# Minibinder replacements against ribonuclease P protein

The target is the bacterial ribonuclease P protein component.

Target sequence: MAASGAFTLGKEERLCSRMLIDRLFKGSGSRSLSAYPLRAVYMQIESDGQGPQVQMLVSVPKKCFKRAVKRNRVKRQVREAFRKNKQKLTERMASTTDKAVVVAFIWLDGKLYSSASVEAQVCNLLERMGERL

Starting binder sequence: SDEYENLSRQEKLIMQALLFALLFQMVMGKPVDVDAIGDMSEEEAERLVEEFKEFFREWEKSQ

Computed backbone of the complex, before any changes:
Amino acid sequence: MAASGAFTLGKEERLCSRMLIDRLFKGSGSRSLSAYPLRAVYMQIESDGQGPQVQMLVSVPKKCFKRAVKRNRVKRQVREAFRKNKQKLTERMASTTDKAVVVAFIWLDGKLYSSASVEAQVCNLLERMGERL
Amino acid sequence: SDEYENLSRQEKLIMQALLFALLFQMVMGKPVDVDAIGDMSEEEAERLVEEFKEFFREWEKSQ
Repeated sequence: MAASGAFTLGKEERLCSRMLIDRLFKGSGSRSLSAYPLRAVYMQIESDGQGPQVQMLVSVPKKCFKRAVKRNRVKRQVREAFRKNKQKLTERMASTTDKAVVVAFIWLDGKLYSSASVEAQVCNLLERMGERL
Repeated sequence: SDEYENLSRQEKLIMQALLFALLFQMVMGKPVDVDAIGDMSEEEAERLVEEFKEFFREWEKSQ
């Protein structure tokens, strides 16, 4: 990767970035919650208000499903559940513009679940993350 | 909660890689395929984390 920027950071943006870099090198500050078959690993980070309040990814390990089509189906279910329900978390952040949340949803089981069941567990995790912010 | 201590090494590396990727997007103004990070093995995530660390060490020197 090249150390070349197309966008210049201001003084306060550089400070926020340095604090995040320090946390990343130390590998600290993540929390986790479980609502089987999901685990959410998340961290609250400093933000300058220029990006999204919450960013997420979905991990579905190969040990859960050998077939990519099943892994992709689960990812789609979780992303859709998040899209439909993310306000349950972002409502708790509306008055705070200097923070953002990063979350990884990690799948834990070897079977498929209904979209309604997945959505219930994503909602459960989102509400609990919001309570702990 | 001390639930972070119960994370697998792969889970820790994936979260670390995600956070580095978000910082990279902020600094470079270019998107990173974060969905691909979620699929990484422990070894793949470890390599990506080390690549990001090297990038940010050099980036900090240029500031």

All structures and outcomes described here come from computation, and none has been measured in an experiment.

## Helices 1 and 3

Relative to the starting design, our first template, Leu23Lys is predicted to disfavor complex formation. Leu23, in binder helix 1, nestles among the target's Ser17, Leu20, Ile21 and Leu24, whereas the lysine mutant cannot be placed reliably on the target. Burying a charge in this largely nonpolar patch is probably costly.

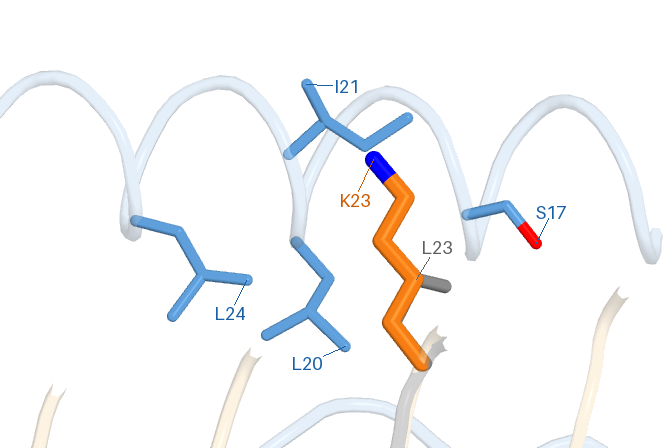
Leu23Lys overlaid on the template's pose, with the old side chain in gray, the new one in orange and target Ser17, Leu20, Ile21 and Leu24 in blue. Here and below, any dashes link polar atoms that lie close in one sampled model; the text counts only contacts that most of the models share.

If we introduce Phe52Gln in helix 3, we see roughly steady predicted binding. Neither side chain keeps a contact with the target, and although binder Ile14 newly meets target Leu57, the template stays as it is.

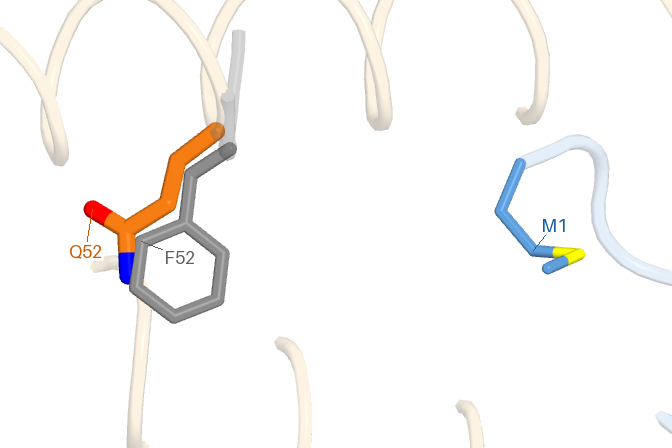
Phe52Gln, shown with target Met1.

In simulations of the complex, the Phe24Val mutant is predicted to bind far more favorably, and it becomes the template. This helix 1 position has no lasting target contact before or after, so any effect is presumably indirect. The binder shifts on the target: its Glu3 gains contact with target Leu33 and a salt bridge to Arg128, and its Tyr4 settles against target Ser32.

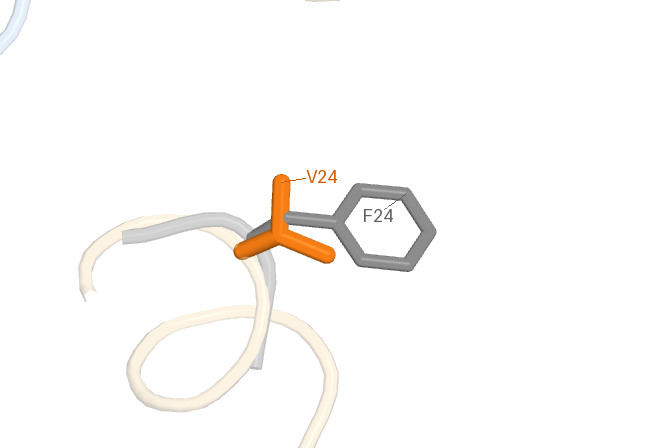
Phe24Val, with the earlier binder overlaid on the new pose and no target residue near enough to draw.

For Met15Asp, predicted binding is higher, and the replacement joins the template. Met15, in helix 1, lies against target Arg39, Val41 and Ile106. Aspartate keeps the Val41 contact while forming a salt bridge with Arg39 and a hydrogen bond to target Ser32, and binder Glu11 also comes to rest on Arg39. A carboxylate likely suits this spot because it can pair with polar groups that methionine merely covers.

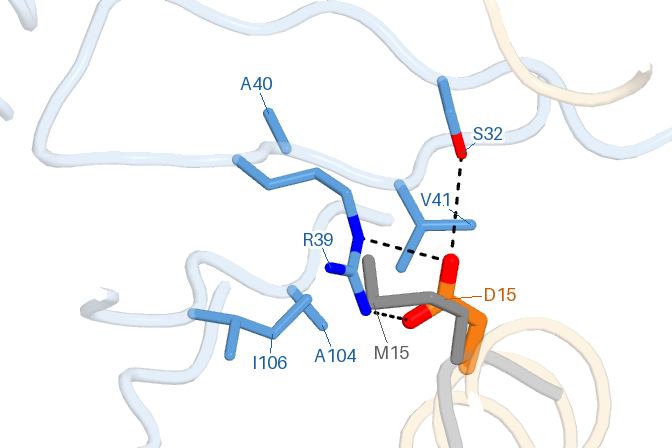
Met15Asp among target Ser32, Arg39, Val41 and Ile106.

The computed verdict on Ala21Leu is a large setback. Ala21, in helix 1, only grazes target Leu57, and leucine holds no contact at all. The contacts do not explain a drop this large, though the extra bulk might disturb the binder's own core.

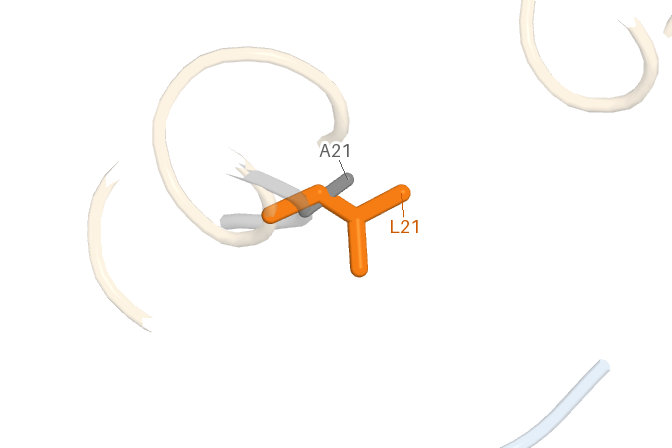
Ala21Leu, with no target residue close enough to appear.

## Helix 2 and the hydrophobic contacts

Relative to the template, Asp35Phe is predicted to strongly disfavor complex formation. Asp35, in helix 2, forms salt bridges with target Arg71 and Lys75 and a hydrogen bond to the backbone of Val60. Phenylalanine can make none of these and just brushes target Val60, Pro61, Lys62 and Arg71. Binder Asp15 also loses its bond to target Ser32, and binder Trp59 leaves target Phe7. This basic site appears to need a charged partner.

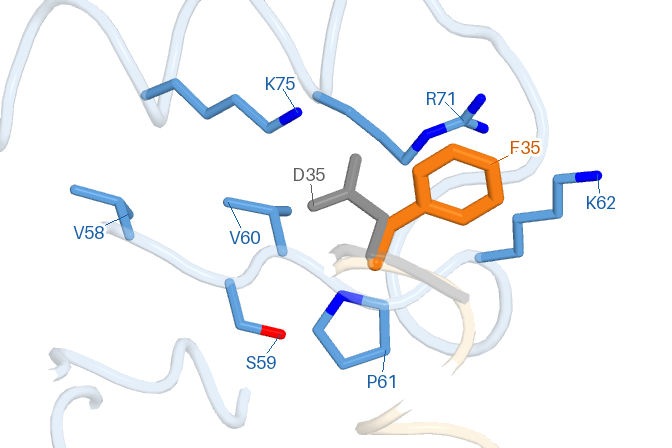
Asp35Phe near target Val60, Pro61, Lys62, Arg71 and Lys75.

If we introduce Leu18Phe, Met28Gln and Val34Met together, we expect much looser binding. In helix 1, Phe18 keeps leucine's contacts with target Ser59 and Ile106 and adds Ala104, while Gln28 gives up methionine's contact with target Ala6. In helix 2, Met34 retains the contact with target Leu57 and the backbone hydrogen bond to Ser59, but no longer lies snugly against that serine. Binder Leu19 gains target Tyr42 and Met43, while binder Leu7 and Glu11 lose Arg39. The blame cannot be assigned to one replacement.

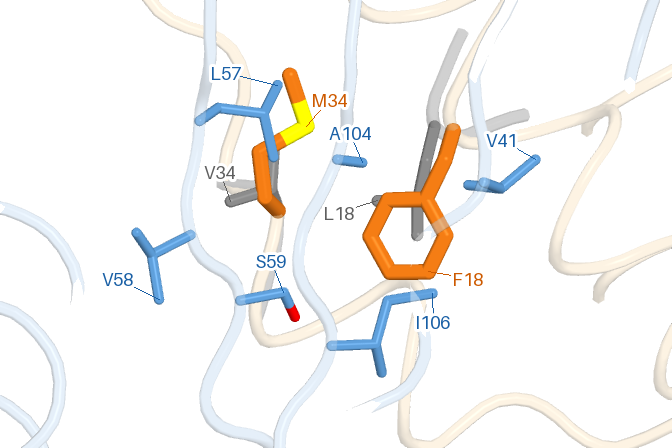
Leu18Phe and Val34Met beside target Leu57, Ser59, Ala104 and Ile106.

The mutant combining Phe20His, Met26Tyr and Lys53Arg is predicted to bind less favorably than the template. In helix 1, His20 keeps target Leu24 but loses Phe25, and Tyr26 touches target Gln55 just as methionine does. In helix 3, Arg53 stays against target Phe25 without lysine's hydrogen bond to its backbone. Binder Gln16 trades its bond to the target Leu24 backbone for one to Ser30. A weaker hold around target Leu24 and Phe25 is a plausible cause, though no replacement is isolated.

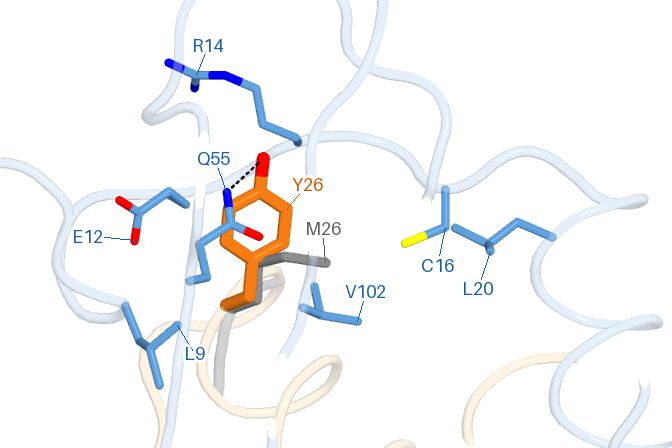
Met26Tyr, with target residues including Leu20, Gln55 and Val102.

For Gln25Arg, Val27Leu and Phe56Met together, modelled binding is lower. In helix 1, Arg25 swaps a faint touch on target Leu57 for a hydrogen bond to the Met56 backbone, and Leu27 adds target Ser17 to valine's contact with Leu9. The binder's new Met56, in helix 3, meets target Ile21 and Phe25 as phenylalanine does. These contacts look no poorer and leave the result unexplained.

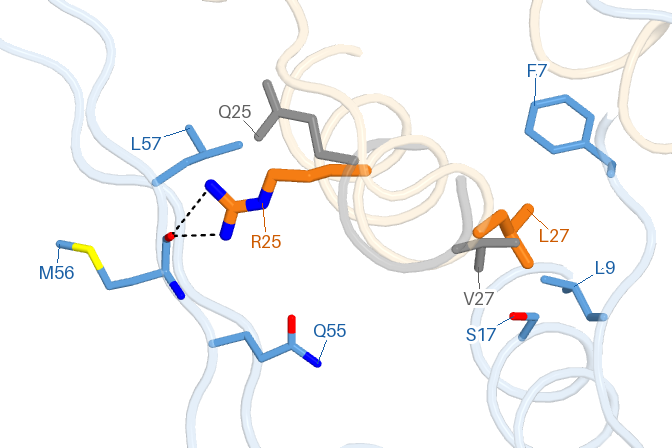
Val27Leu and Gln25Arg with target Leu9, Ser17, Met56 and Leu57.

In summary, Leu19Tyr is predicted to be a major setback. Leu19, in helix 1, bridges target Leu24 and Val41. Tyrosine keeps Val41 but trades Leu24 for Ser30 and Met43. Nearby, binder Gln16, Leu18 and Phe20 lose their links to target Leu24, Ser59 and Phe25, respectively, and new contacts at binder Met26 and Glu60 do not compensate. The ring probably fits less well than leucine and unsettles its neighbors.

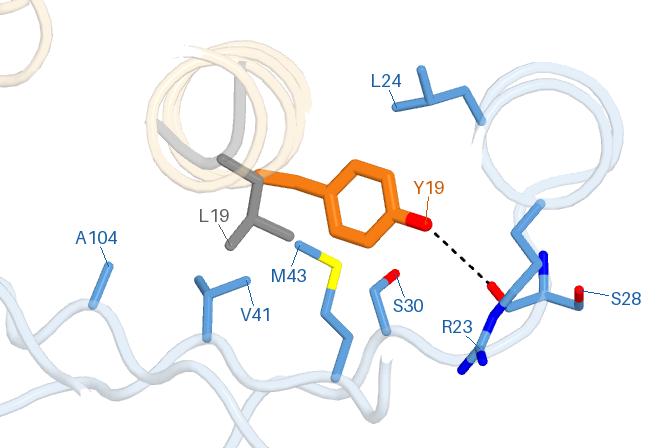
Leu19Tyr amid target Leu24, Ser30, Val41 and Met43.

Relative to the template, Asp39Glu seems to disfavor complex formation in the model. Asp39, in helix 2, rests against target Pro61 and Lys62 and hydrogen bonds to the backbone of Lys62 and Lys63. Glutamate keeps both bonds but leans on Lys63 instead, and binder Leu7 loses target Arg39. With the charge unchanged, the shorter side chain apparently fits this target loop better.

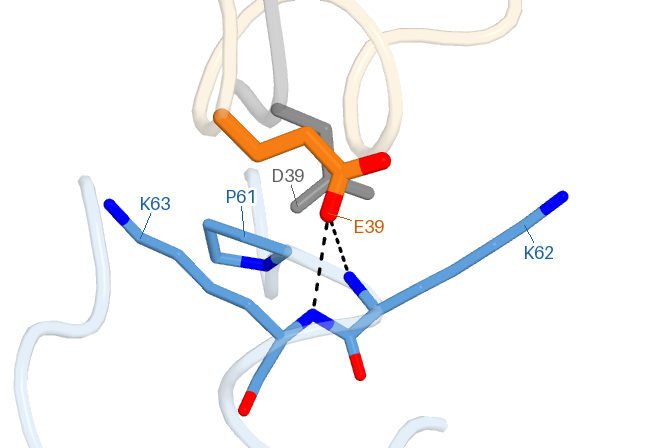
Asp39Glu alongside target Pro61, Lys62 and Lys63.

If we introduce Leu23Tyr, the prediction is much looser binding. Leucine here contacts target Ser17, Leu20 and Ile21, while the tyrosine mutant yields no trustworthy placement. Together with the lysine result, this suggests that the patch prefers a compact, wholly nonpolar side chain.

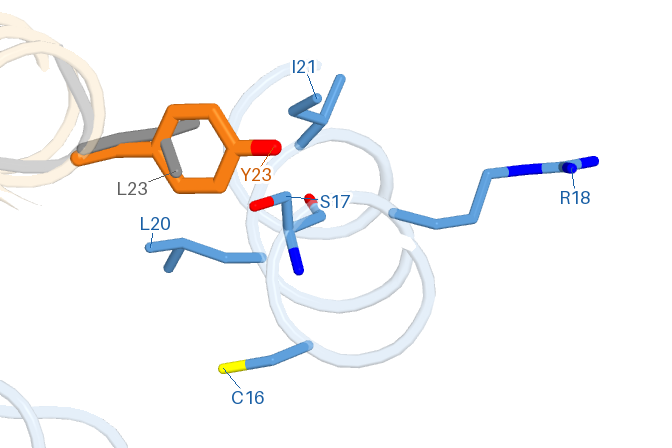
Leu23Tyr superimposed on the template's pose, near target Ser17, Leu20 and Ile21.

## Binder loops and neighboring helices

In simulations, the Asp33Trp mutant is predicted to bind less favorably than the template. Asp33, in the loop before helix 2, only skims target Lys62. Tryptophan finds no stable partner, although binder Met26 gains target Val102. Removing a negative charge near a lysine may matter, but so slight a contact explains little.

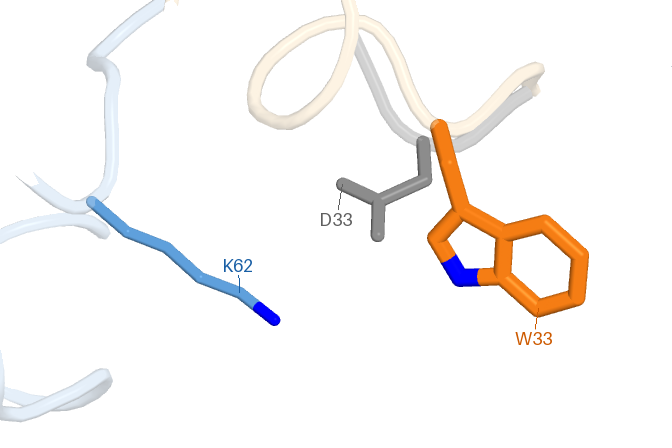
Asp33Trp and target Lys62.

For Val24Tyr, Arg57Glu and Glu60Leu together, predicted binding is higher, and all three enter the template. In helix 3, Glu60 sits near the like-charged target Asp22, whereas leucine removes that repulsion and lies against target Arg18 and Ile21. Glu57 touches target Phe25 as arginine does, and binder Trp59 loses target Phe7. Position 60 offers the clearest rationale, but it is not tested alone. Tyr24 still has no steady target contact, and its acceptance suggests that small size alone does not explain the earlier gain from valine.

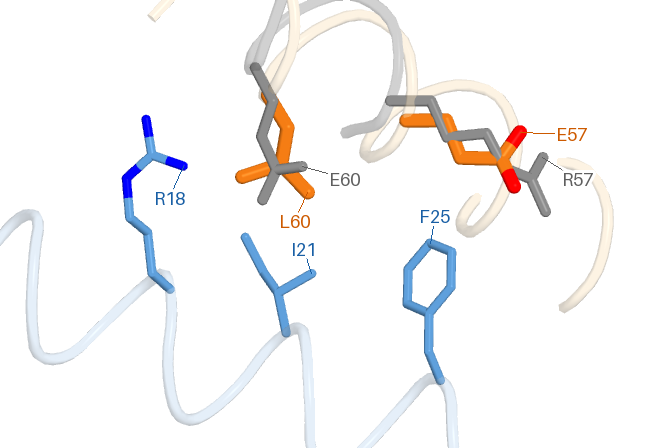
Glu60Leu and Arg57Glu next to target Arg18, Ile21 and Phe25.

Taken together, Glu3Arg, Leu18Met and Asp33Tyr amount to a large predicted setback. Glu3, in the N-terminal loop, touches target Leu33, hydrogen bonds to the Ser34 backbone and pairs with Arg128, while arginine merely grazes Ser32. Met18 preserves the contacts with target Ser59 and Ile106, and Tyr33 skims target Lys62 and Arg71. Losing two acidic residues against a basic target may contribute, but the effects cannot be separated.

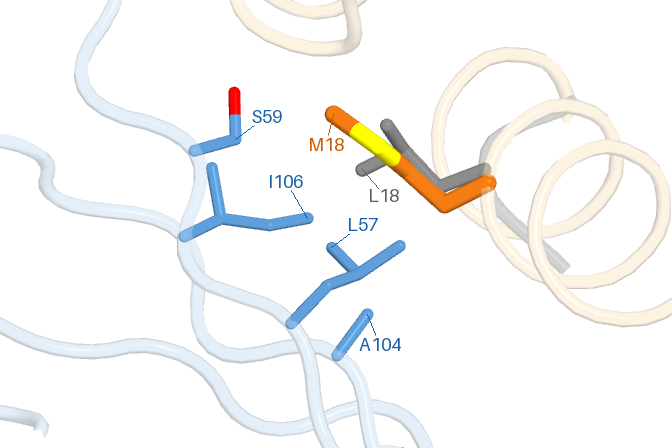
Leu18Met with target Leu57, Ser59, Ala104 and Ile106.

Relative to the template, the combination of Tyr4Asp, Leu19Ala and Val34His is predicted to strongly disfavor complex formation. Asp4, in the N-terminal loop, exchanges tyrosine's close contact with target Ser32 for a hydrogen bond to its backbone. Ala19 reaches target Met43 in place of Leu24 and Val41, while His34 keeps valine's contacts. The pose moves, and binder Leu18, Leu22 and Leu23 each lose a partner, with the latter two finding new ones. As with tyrosine at position 19, losing the bridge between target Leu24 and Val41 may matter, though here it is one of three changes.

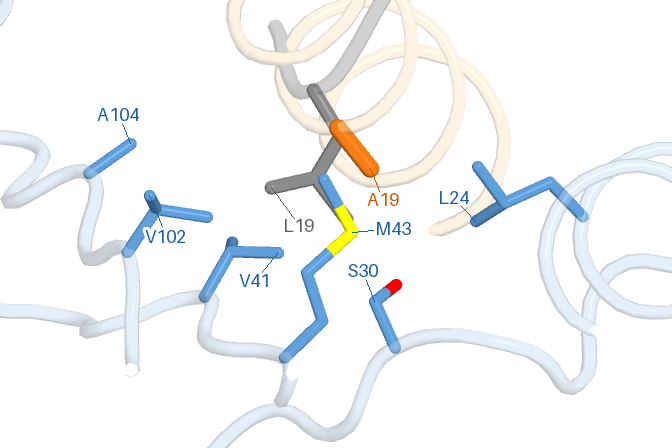
Leu19Ala among target Leu24, Val41 and Met43.

If we introduce Glu3Asp, predicted binding holds about steady, and the template is retained. The shorter acid loses target Leu33, Ser34 and Arg128 and only brushes Ser32. Elsewhere, binder Leu23 and Phe56 lose some contacts, while binder Leu23 and Trp59 gain target Cys16 and binder Met26 gains target Leu15. The salt bridge to Arg128 therefore looks dispensable.

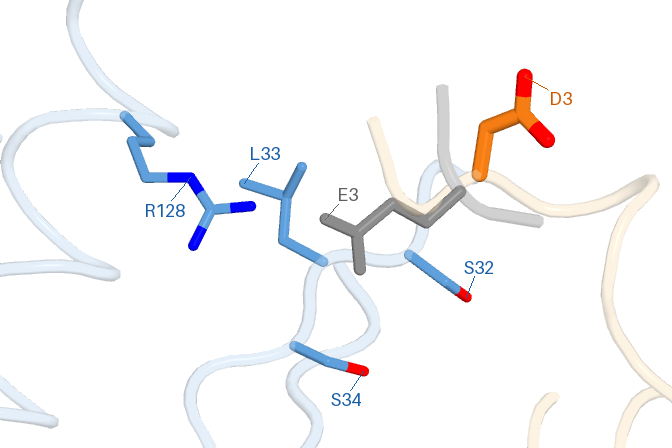
Glu3Asp near target Ser32, Leu33, Ser34 and Arg128.

## The whole interface

The best design overall differs from the start by Met15Asp, Phe24Tyr, Arg57Glu and Glu60Leu. It has a confidently modelled interface and is predicted to bind far better than the starting design.

Final binder sequence: SDEYENLSRQEKLIDQALLFALLYQMVMGKPVDVDAIGDMSEEEAERLVEEFKEFFEEWLKSQ

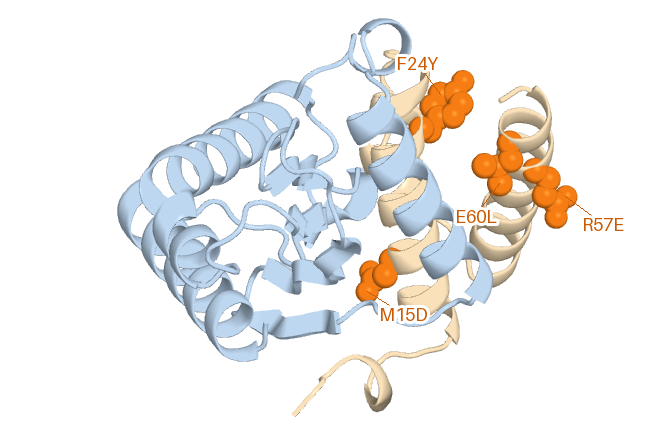
The final complex, with the target in pale blue, the binder in pale orange and side chains that differ from the start as orange spheres.

The predictions favor a nonpolar center flanked by acidic residues. Binder helix 1 does best with leucine at position 19, between target Leu24 and Val41, and at position 23, against target Ser17, Leu20 and Ile21. Binder Leu18, Leu22 and Val34 cover the target's strands, while binder Phe20, Phe56, Trp59 and Leu60 cover the area around target Ile21 and Phe25, although none of these is tested alone.

Around that center, the predictions favor aspartate at three binder positions: 15 for target Ser32 and Arg39, 35 for Arg71 and Lys75, and 39 for the backbone of Lys62 and Lys63. Binder position 3 accepts either acid, and position 52 tolerates glutamine.

The replacements to avoid, by these predictions, are lysine or tyrosine at binder position 23, tyrosine at 19, leucine at 21, large aromatic rings at 33 or 35, and the longer glutamate at 39. An acid facing target Asp22 is probably also best avoided.